Substitutions in a minibinder for a dinitrogenase cofactor biosynthesis domain

The target is a dinitrogenase iron-molybdenum cofactor biosynthesis domain-containing protein from Campylobacterota.

Target sequence: MKFAAPFKMNKEESAITKVLGKAKYFGIYDDASNQMKVIENKETGGPAIFFELQKEGVEVLLTPHAGPGAVRAAAQTGIRMFYCGSERKLLLEAVKEFQEGKYPEITAGNFQSFH

Starting binder sequence: SEADRPVNPEEYEAFMEAYLDMLDNPEDYDLYGAYRRALVFEAQLERKLAREPTQKALIRLFSIDDALGDLSHLIAAKEAAQ

Predicted structure:
Amino acid sequence: MKFAAPFKMNKEESAITKVLGKAKYFGIYDDASNQMKVIENKETGGPAIFFELQKEGVEVLLTPHAGPGAVRAAAQTGIRMFYCGSERKLLLEAVKEFQEGKYPEITAGNFQSFH
Amino acid sequence: SEADRPVNPEEYEAFMEAYLDMLDNPEDYDLYGAYRRALVFEAQLERKLAREPTQKALIRLFSIDDALGDLSHLIAAKEAAQ
């Protein structure tokens, strides 16, 4: 399974950043191969990256924030979003907590509750 | 009306850059004016998609949806602080 998160820096060990729409970098972790890569969002705004993440085969986005446009982009691309909290963490830490069932799914009905 | 005109790509990109700056510096902007401007872009993009559905227009519409949501939050926070 491939996981993504918005990254603060263009590095594999980057922290997850709080504002999805401002993130220039996204980390992608493949738990089947234990491989990580970083991609750049070359567009203004968050929704564009979902189409690139879809091309990468990403199934889950772990994020501390999502707006209504991100919710629509996720629905359009089949990517599921989960709220990974507002505390500083790395993608691998967030993947571990997700696999432990700790994160609620972000949906059209609840996205305003997570910030 | 302005909402009936096609979206201007340069104006759209300039608005999106300003909106992202508003997230860090909301006090420097007319947030209500920005919200009204976003509604105009939304109408233009919805009309564009009805006539010519492209991925670029869809991405732009979703980005305007995010801007409307974030501006609503900033406006609410400003009003609560008064």

Every structure and binding outcome here is computed rather than measured.

The starting binder is our first template, the best design so far. Its Met16, in helix 1, rests against the target's Thr44, and its Ile59, in helix 3, against Ala48 and Phe51. Which way does affinity move with Met16→Asn + Ile59→Val? Sharply downward, the prediction says. Both new residues keep those partners, but the binder's Ser63 and Asp66 lose touch with the target's Pro47. Less hydrophobic surface may be the cause, though neither substitution can be singled out.

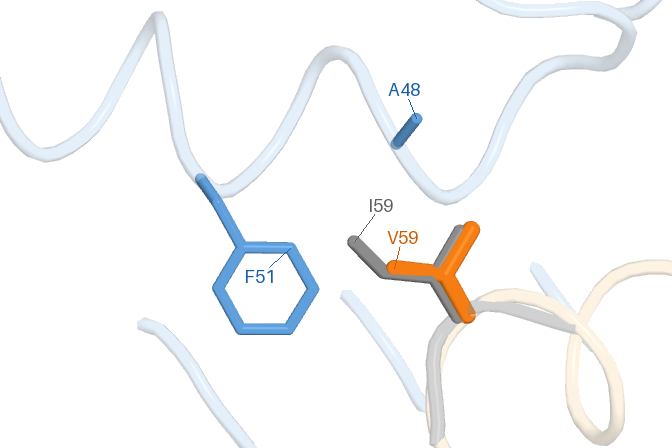
Ile59→Val beside the target's Ala48 and Phe51, with the old side chain gray, the new one orange and target residues blue. Throughout, dashed lines are the polar contacts of just the one model drawn; the text goes by what most predictions agree on, which may be fewer bonds.

The binder's Ser63, in helix 3, sits against the target's Pro47. Does Ser63→Asn reduce affinity? Yes, predicted affinity falls steeply, and no reliable bound arrangement emerges. Serine is very small, so the larger amide probably lacks room here.

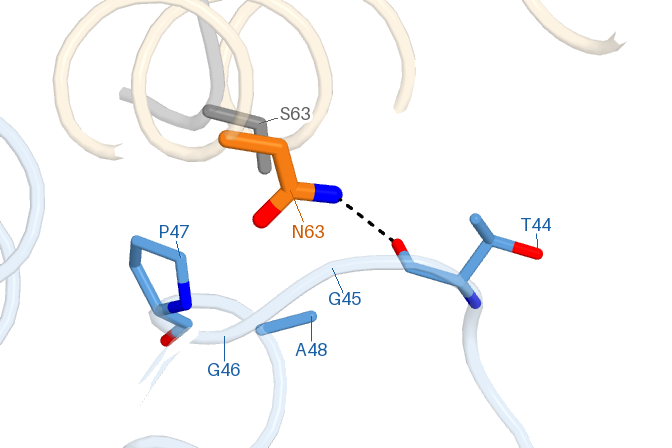
Ser63→Asn near the target's Thr44 through Ala48.

In helix 1, the binder's Glu13 hydrogen-bonds to the target's Thr44. Should Glu13→Gln go into an affinity-maturation round? Yes; it is predicted to boost binding, and this design becomes the template. Glutamine keeps the hydrogen bond, while the binder's Asp66 slips away from the target's Pro47. The contacts offer no clear explanation, but a neutral amide may be cheaper to draw out of water than a carboxylate.

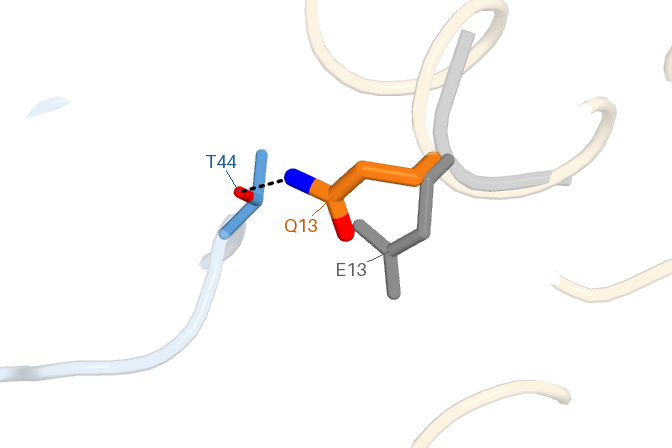
Glu13→Gln beside the target's Thr44.

The binder's Met16 and Ser63 touch the target's Thr44 and Pro47, respectively. Does the Met16→Tyr + Ser63→Val design gain or lose affinity against the template? It loses a great deal in the prediction. Both keep their partners and also reach the target's Gly45, with the tyrosine hydrogen-bonding to its backbone. However, the binder's Leu20 gives up its backbone hydrogen bond to the target's Lys22. The added bulk may unseat helix 1, so extra contacts need not mean a better fit.

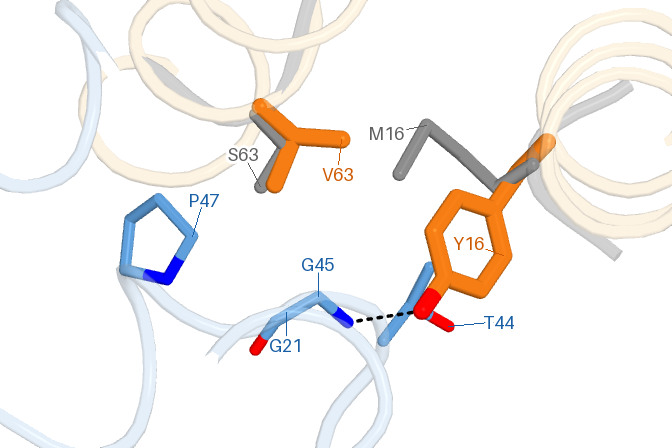
Met16→Tyr + Ser63→Val with the target's Gly21, Thr44, Gly45 and Pro47.

In helix 3, the binder's Leu61 only grazes the target's Arg72. Its Asp66 lies against the target's Gly67 and Gly69 and hydrogen-bonds to the backbone of Gly69 and Ala70. Where does affinity go with Leu61→Phe + Asp66→Leu? Far down, by prediction, with no dependable placement of the binder. Leucine cannot make the aspartate's hydrogen bonds, which is the likelier problem, although the phenylalanine may contribute.

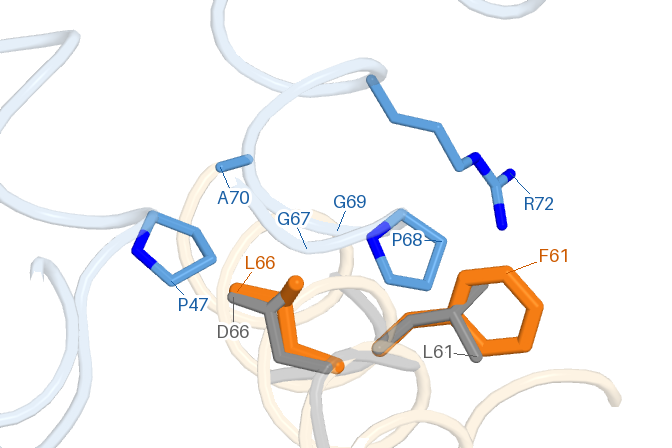
Leu61→Phe + Asp66→Leu, laid onto the template's pose, near the target's Pro47, Gly67 through Ala70, and Arg72.

Back in helix 1, the binder's Glu17 just brushes the target's Thr44, while Leu23 leans on the target's Lys22. Does Glu17→Phe + Leu23→Ala weaken binding? Yes, modelled binding is much weaker. The phenylalanine remains marginal and the alanine hardly reaches Lys22, though the binder's Asp66 regains the target's Pro47. Lysine has a long hydrocarbon stem, and uncovering it plausibly accounts for part of the loss.

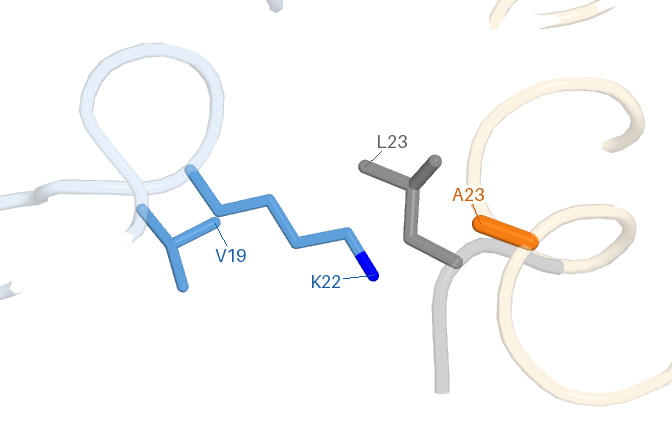
Leu23→Ala near the target's Val19 and Lys22.

The binder has its own Gly69, in helix 3, which scarcely meets the target's Pro68. Is Gly69→Val worth taking into maturation? No; it is predicted to undermine binding severely. Valine does settle against Pro68, so the contacts leave the loss unexplained. Perhaps a side chain that branches so close to the backbone sits awkwardly in this helix.

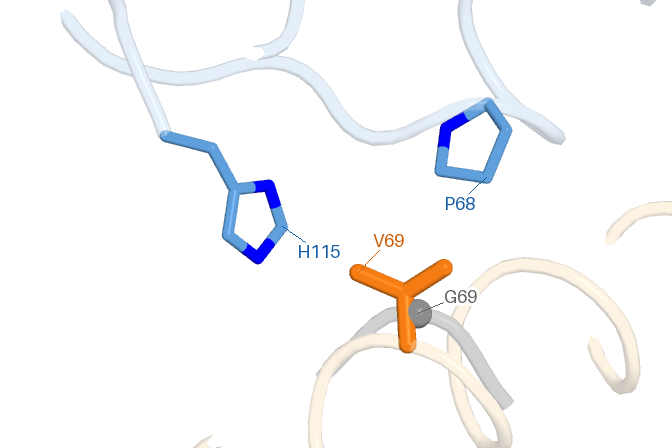
The binder's Gly69→Val with the target's Pro68 and His115.

Consider again the binder's Ser63, against the target's Pro47, and Asp66, bonded to the backbone of the target's Gly69 and Ala70. Does Ser63→Leu + Asp66→Gln gain or lose affinity? It loses heavily in the model, which cannot place the binder with confidence. Leucine may crowd the proline, and glutamine is both longer than aspartate and uncharged. Either change could be enough.

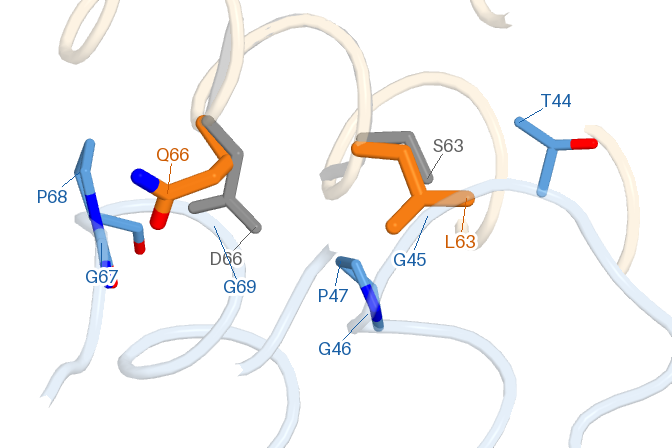
Ser63→Leu + Asp66→Gln, overlaid on the template's pose, with the target's Thr44 through Pro47 and Gly67 through Gly69.

The binder's Leu20 touches the target's Lys22 and Thr44 and makes a backbone hydrogen bond to the lysine. Its Asp70, in helix 3, only skims the target's His65. In which direction does Leu20→Ile + Asp70→Trp move affinity? Steeply downward, as computed. Tryptophan lies against the target's His65 and Gly67, and the binder's Asp66 recovers Pro47, but isoleucine keeps only the packing on Lys22. Losing the hydrogen bond and the Thr44 contact may outweigh those additions.

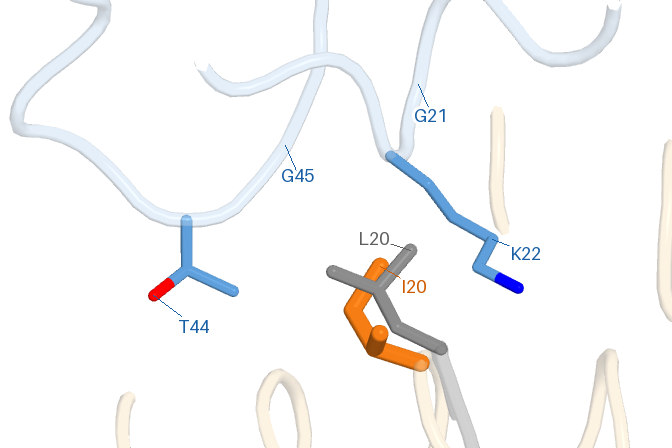
Leu20→Ile among the target's Gly21, Lys22, Thr44 and Gly45.

The binder's Glu17 is at the fringe of the target's Thr44, and Ile59 fits against the target's Ala48 and Phe51. Does Glu17→Lys + Ile59→Tyr cost affinity? Yes, the predicted cost is large. The lysine stays peripheral, while tyrosine keeps Phe51 and trades Ala48 for Pro47. The binder shifts on the target, and its Leu20 loses the hydrogen bond to Lys22. The ring may be too big for this spot, although the charge reversal could also matter.

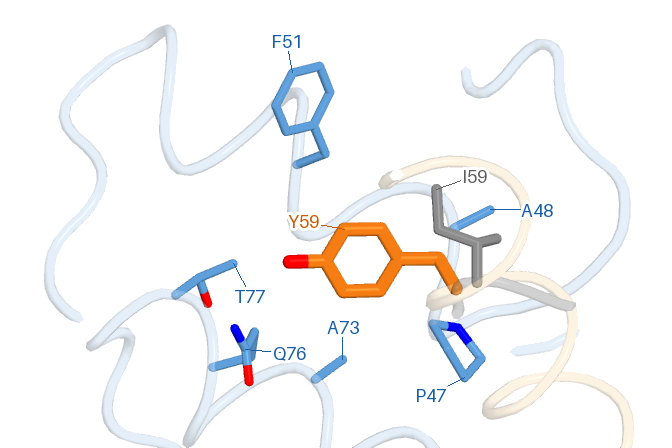
Ile59→Tyr with the target's Pro47, Ala48, Phe51, Ala73, Gln76 and Thr77.

In helix 3, the binder's Leu58 rests on the target's Gln76. Should Leu58→Asn be kept for maturation? No; binding is expected to suffer badly. Asparagine forms a hydrogen bond with Gln76, but water can offer both amides similar bonds, so this probably fails to repay the lost leucine packing.

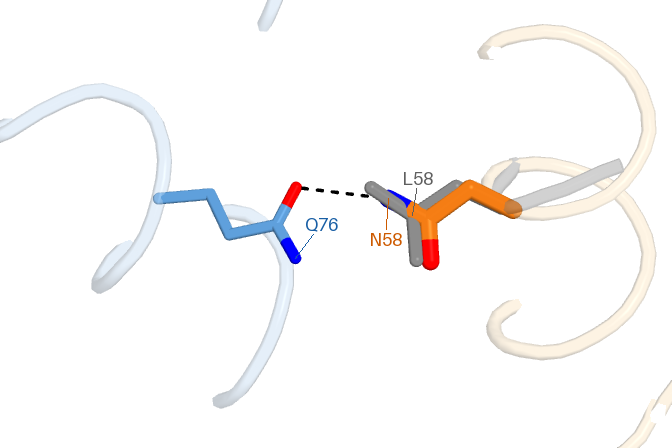
Leu58→Asn beside the target's Gln76.

Return to the binder's Ile59, against the target's Ala48 and Phe51. Does its isomer gain or lose affinity in the Ile59→Leu design? It loses, and by a wide predicted margin. Leucine touches the same residues, yet the binder's Ser63 parts from the target's Pro47, as it did in the design containing valine at 59. Isoleucine's exact shape seems to help seat helix 3.

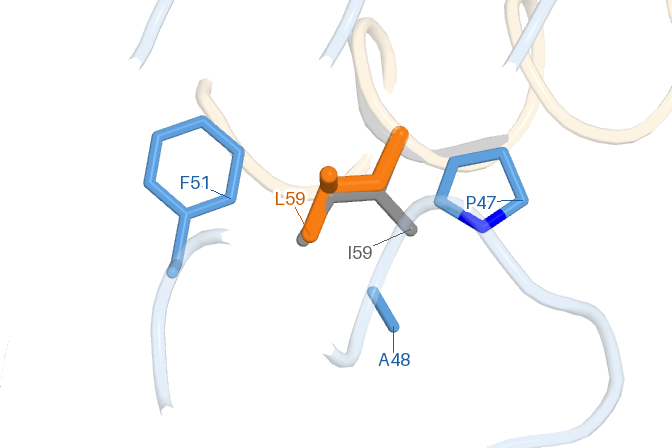
Ile59→Leu with the target's Pro47, Ala48 and Phe51.

The binder's Leu23 lies along the target's Lys22, which forms a salt bridge with the binder's Asp24. Which way does Leu23→Asp send affinity? A long way down, in the prediction. The new aspartate touches Lys22 and forms a salt bridge with it, and the binder's Asp66 regains the target's Pro47, but Asp24 loses its bridge. One ion pair merely replaces another, apparently at the price of leucine's hydrophobic cover.

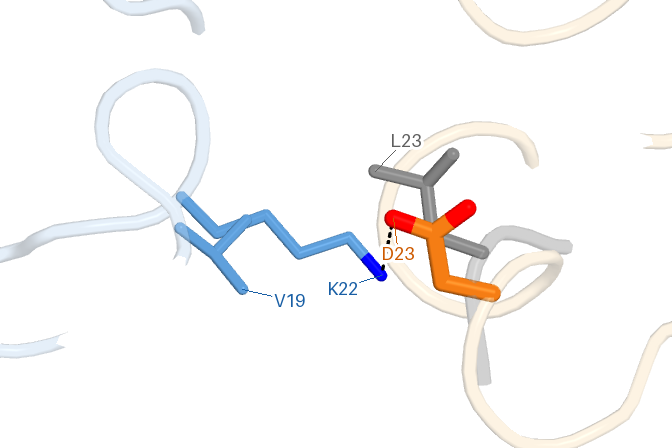
Leu23→Asp near the target's Val19 and Lys22.

The binder's Asp66 hydrogen-bonds to the backbone of the target's Gly69 and Ala70. Does the similarly shaped Asp66→Asn reduce affinity? Yes, greatly, according to the prediction, and no trustworthy complex is found. Those target residues lie near the start of a helix, where free backbone NH groups welcome a negative charge. That would explain why asparagine falls short, and it fits the leucine and glutamine designs too.

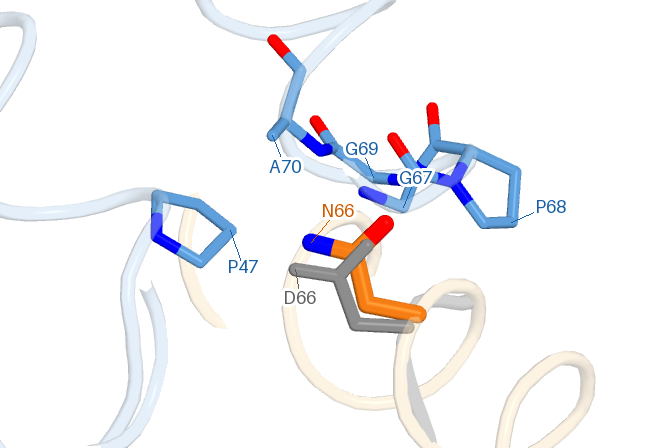
Asp66→Asn, placed on the template's pose, with the target's Pro47 and Gly67 through Ala70.

The binder's Leu61 makes only glancing contact with the target's Arg72. Does Leu61→Val belong in a maturation round? It is optional; predicted binding is about the same, and the template stays. Valine is just as peripheral. Elsewhere, the binder's Glu46 forms a salt bridge with Arg72, its Phe62 reaches the target's Gln76 and its Asp66 touches Pro47, all without evident benefit. This position seems able to accept a smaller hydrophobic residue.

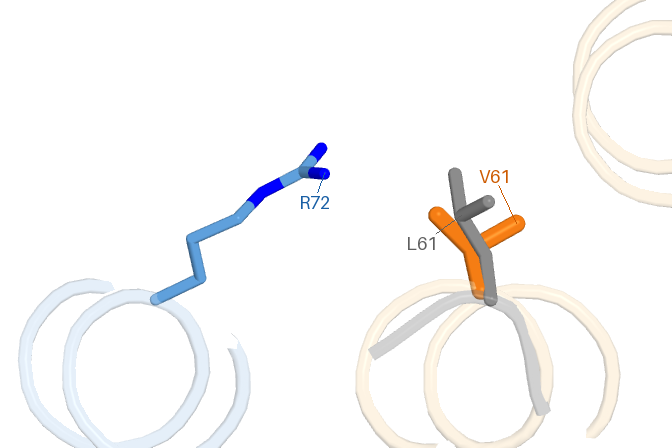
Leu61→Val beside the target's Arg72.

The binder's Leu20 engages the target's Lys22 and Thr44, while Ser63 adjoins the target's Pro47. Does Leu20→Thr + Ser63→Met gain or lose affinity? It suffers a large predicted loss, and the binder's position becomes uncertain. Threonine offers less hydrophobic reach, and methionine probably overfills the serine's space, but their effects cannot be separated.

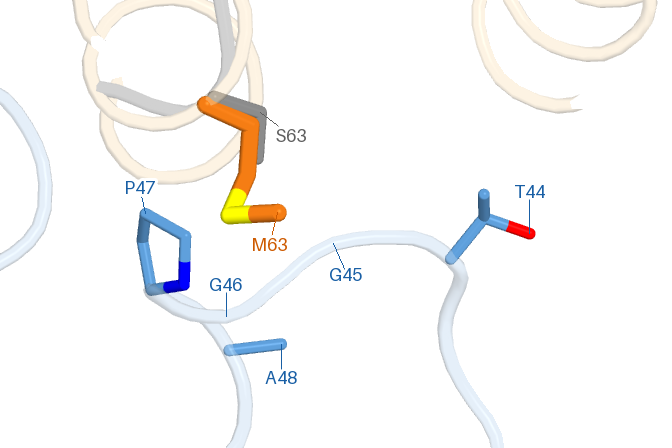
Ser63→Met, superimposed on the template's pose, near the target's Thr44 through Ala48.

Take the binder's Leu61, at the edge of the target's Arg72, together with Ser63, against the target's Pro47. Where does Leu61→Asp + Ser63→Leu take affinity? Sharply lower, as modelled, again without a convincing complex. Aspartate might in principle pair with the arginine, but nothing here shows that it does. Every design with a larger residue at 63 has fared poorly, which makes the leucine the main suspect.

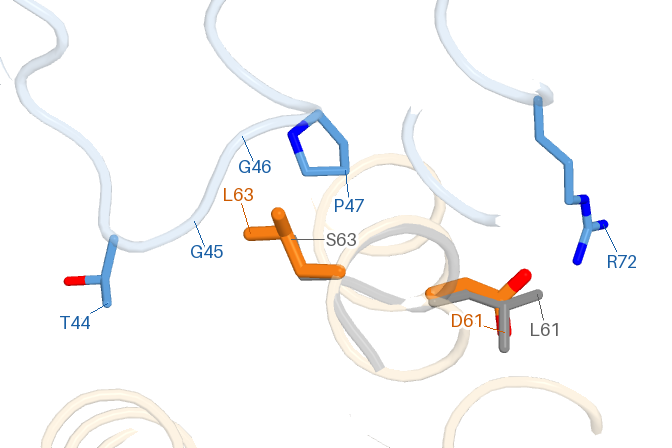
Leu61→Asp + Ser63→Leu, laid onto the template's pose, with the target's Thr44 through Pro47 and Arg72.

In helix 3, the binder's Asp65 forms a salt bridge with the target's Arg72, and the binder's Gly69 hardly touches the target's Pro68. Does Asp65→Tyr + Gly69→Tyr reduce affinity? No, it raises predicted affinity, and this design becomes the template. Tyr65 lies against Arg72, trading the salt bridge for the kind of contact aromatic rings often make with arginine. Tyr69 covers Pro68 and extends to the target's Phe111 and Gln112, beyond valine's reach. The broader interface probably helps, though neither tyrosine was tried alone.

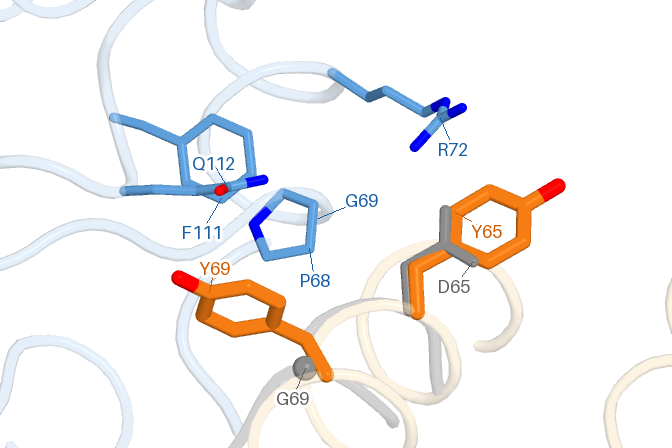
The binder's Asp65→Tyr + Gly69→Tyr with the target's Pro68, Gly69, Arg72, Phe111 and Gln112.

The best design overall therefore carries Glu13→Gln + Asp65→Tyr + Gly69→Tyr. It is predicted to bind far better than the starting binder, with a confidently modelled interface.

Final binder sequence: SEADRPVNPEEYQAFMEAYLDMLDNPEDYDLYGAYRRALVFEAQLERKLAREPTQKALIRLFSIYDALYDLSHLIAAKEAAQ

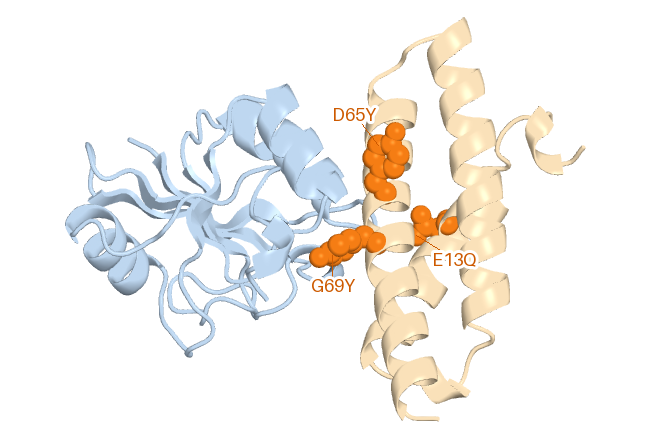
The final complex, with the target pale blue, the binder pale orange and the side chains that differ from the start as orange spheres.

So what does this target want from a binder? Along helix 3, the predictions favor aspartate at 66 for the backbone of the target's Gly69 and Ala70, a small serine at 63 against Pro47, isoleucine at 59 against Ala48 and Phe51, and leucine at 58 against Gln76. The binder's Phe62 and Gln55, never varied, complete this face, the first spanning the target's Pro47, Gly69, Arg72 and Ala73 and the second touching Phe51. Tyrosines at 65 and 69 are favored as a pair, covering the target's Arg72, Pro68, Phe111 and Gln112.

Along helix 1, the predictions favor a neutral glutamine at 13 for the target's Thr44, and hydrophobic Leu23 with acidic Asp24 for Lys22. The binder's Met16 and Leu20 also look worth keeping, although they were changed only alongside other residues. The predictions argue against enlarging the binder's Ser63, neutralizing Asp66, reshaping Ile59, putting valine at 69, or exchanging the packed leucines at 23 and 58 for polar residues, even when that creates a new bond to the target.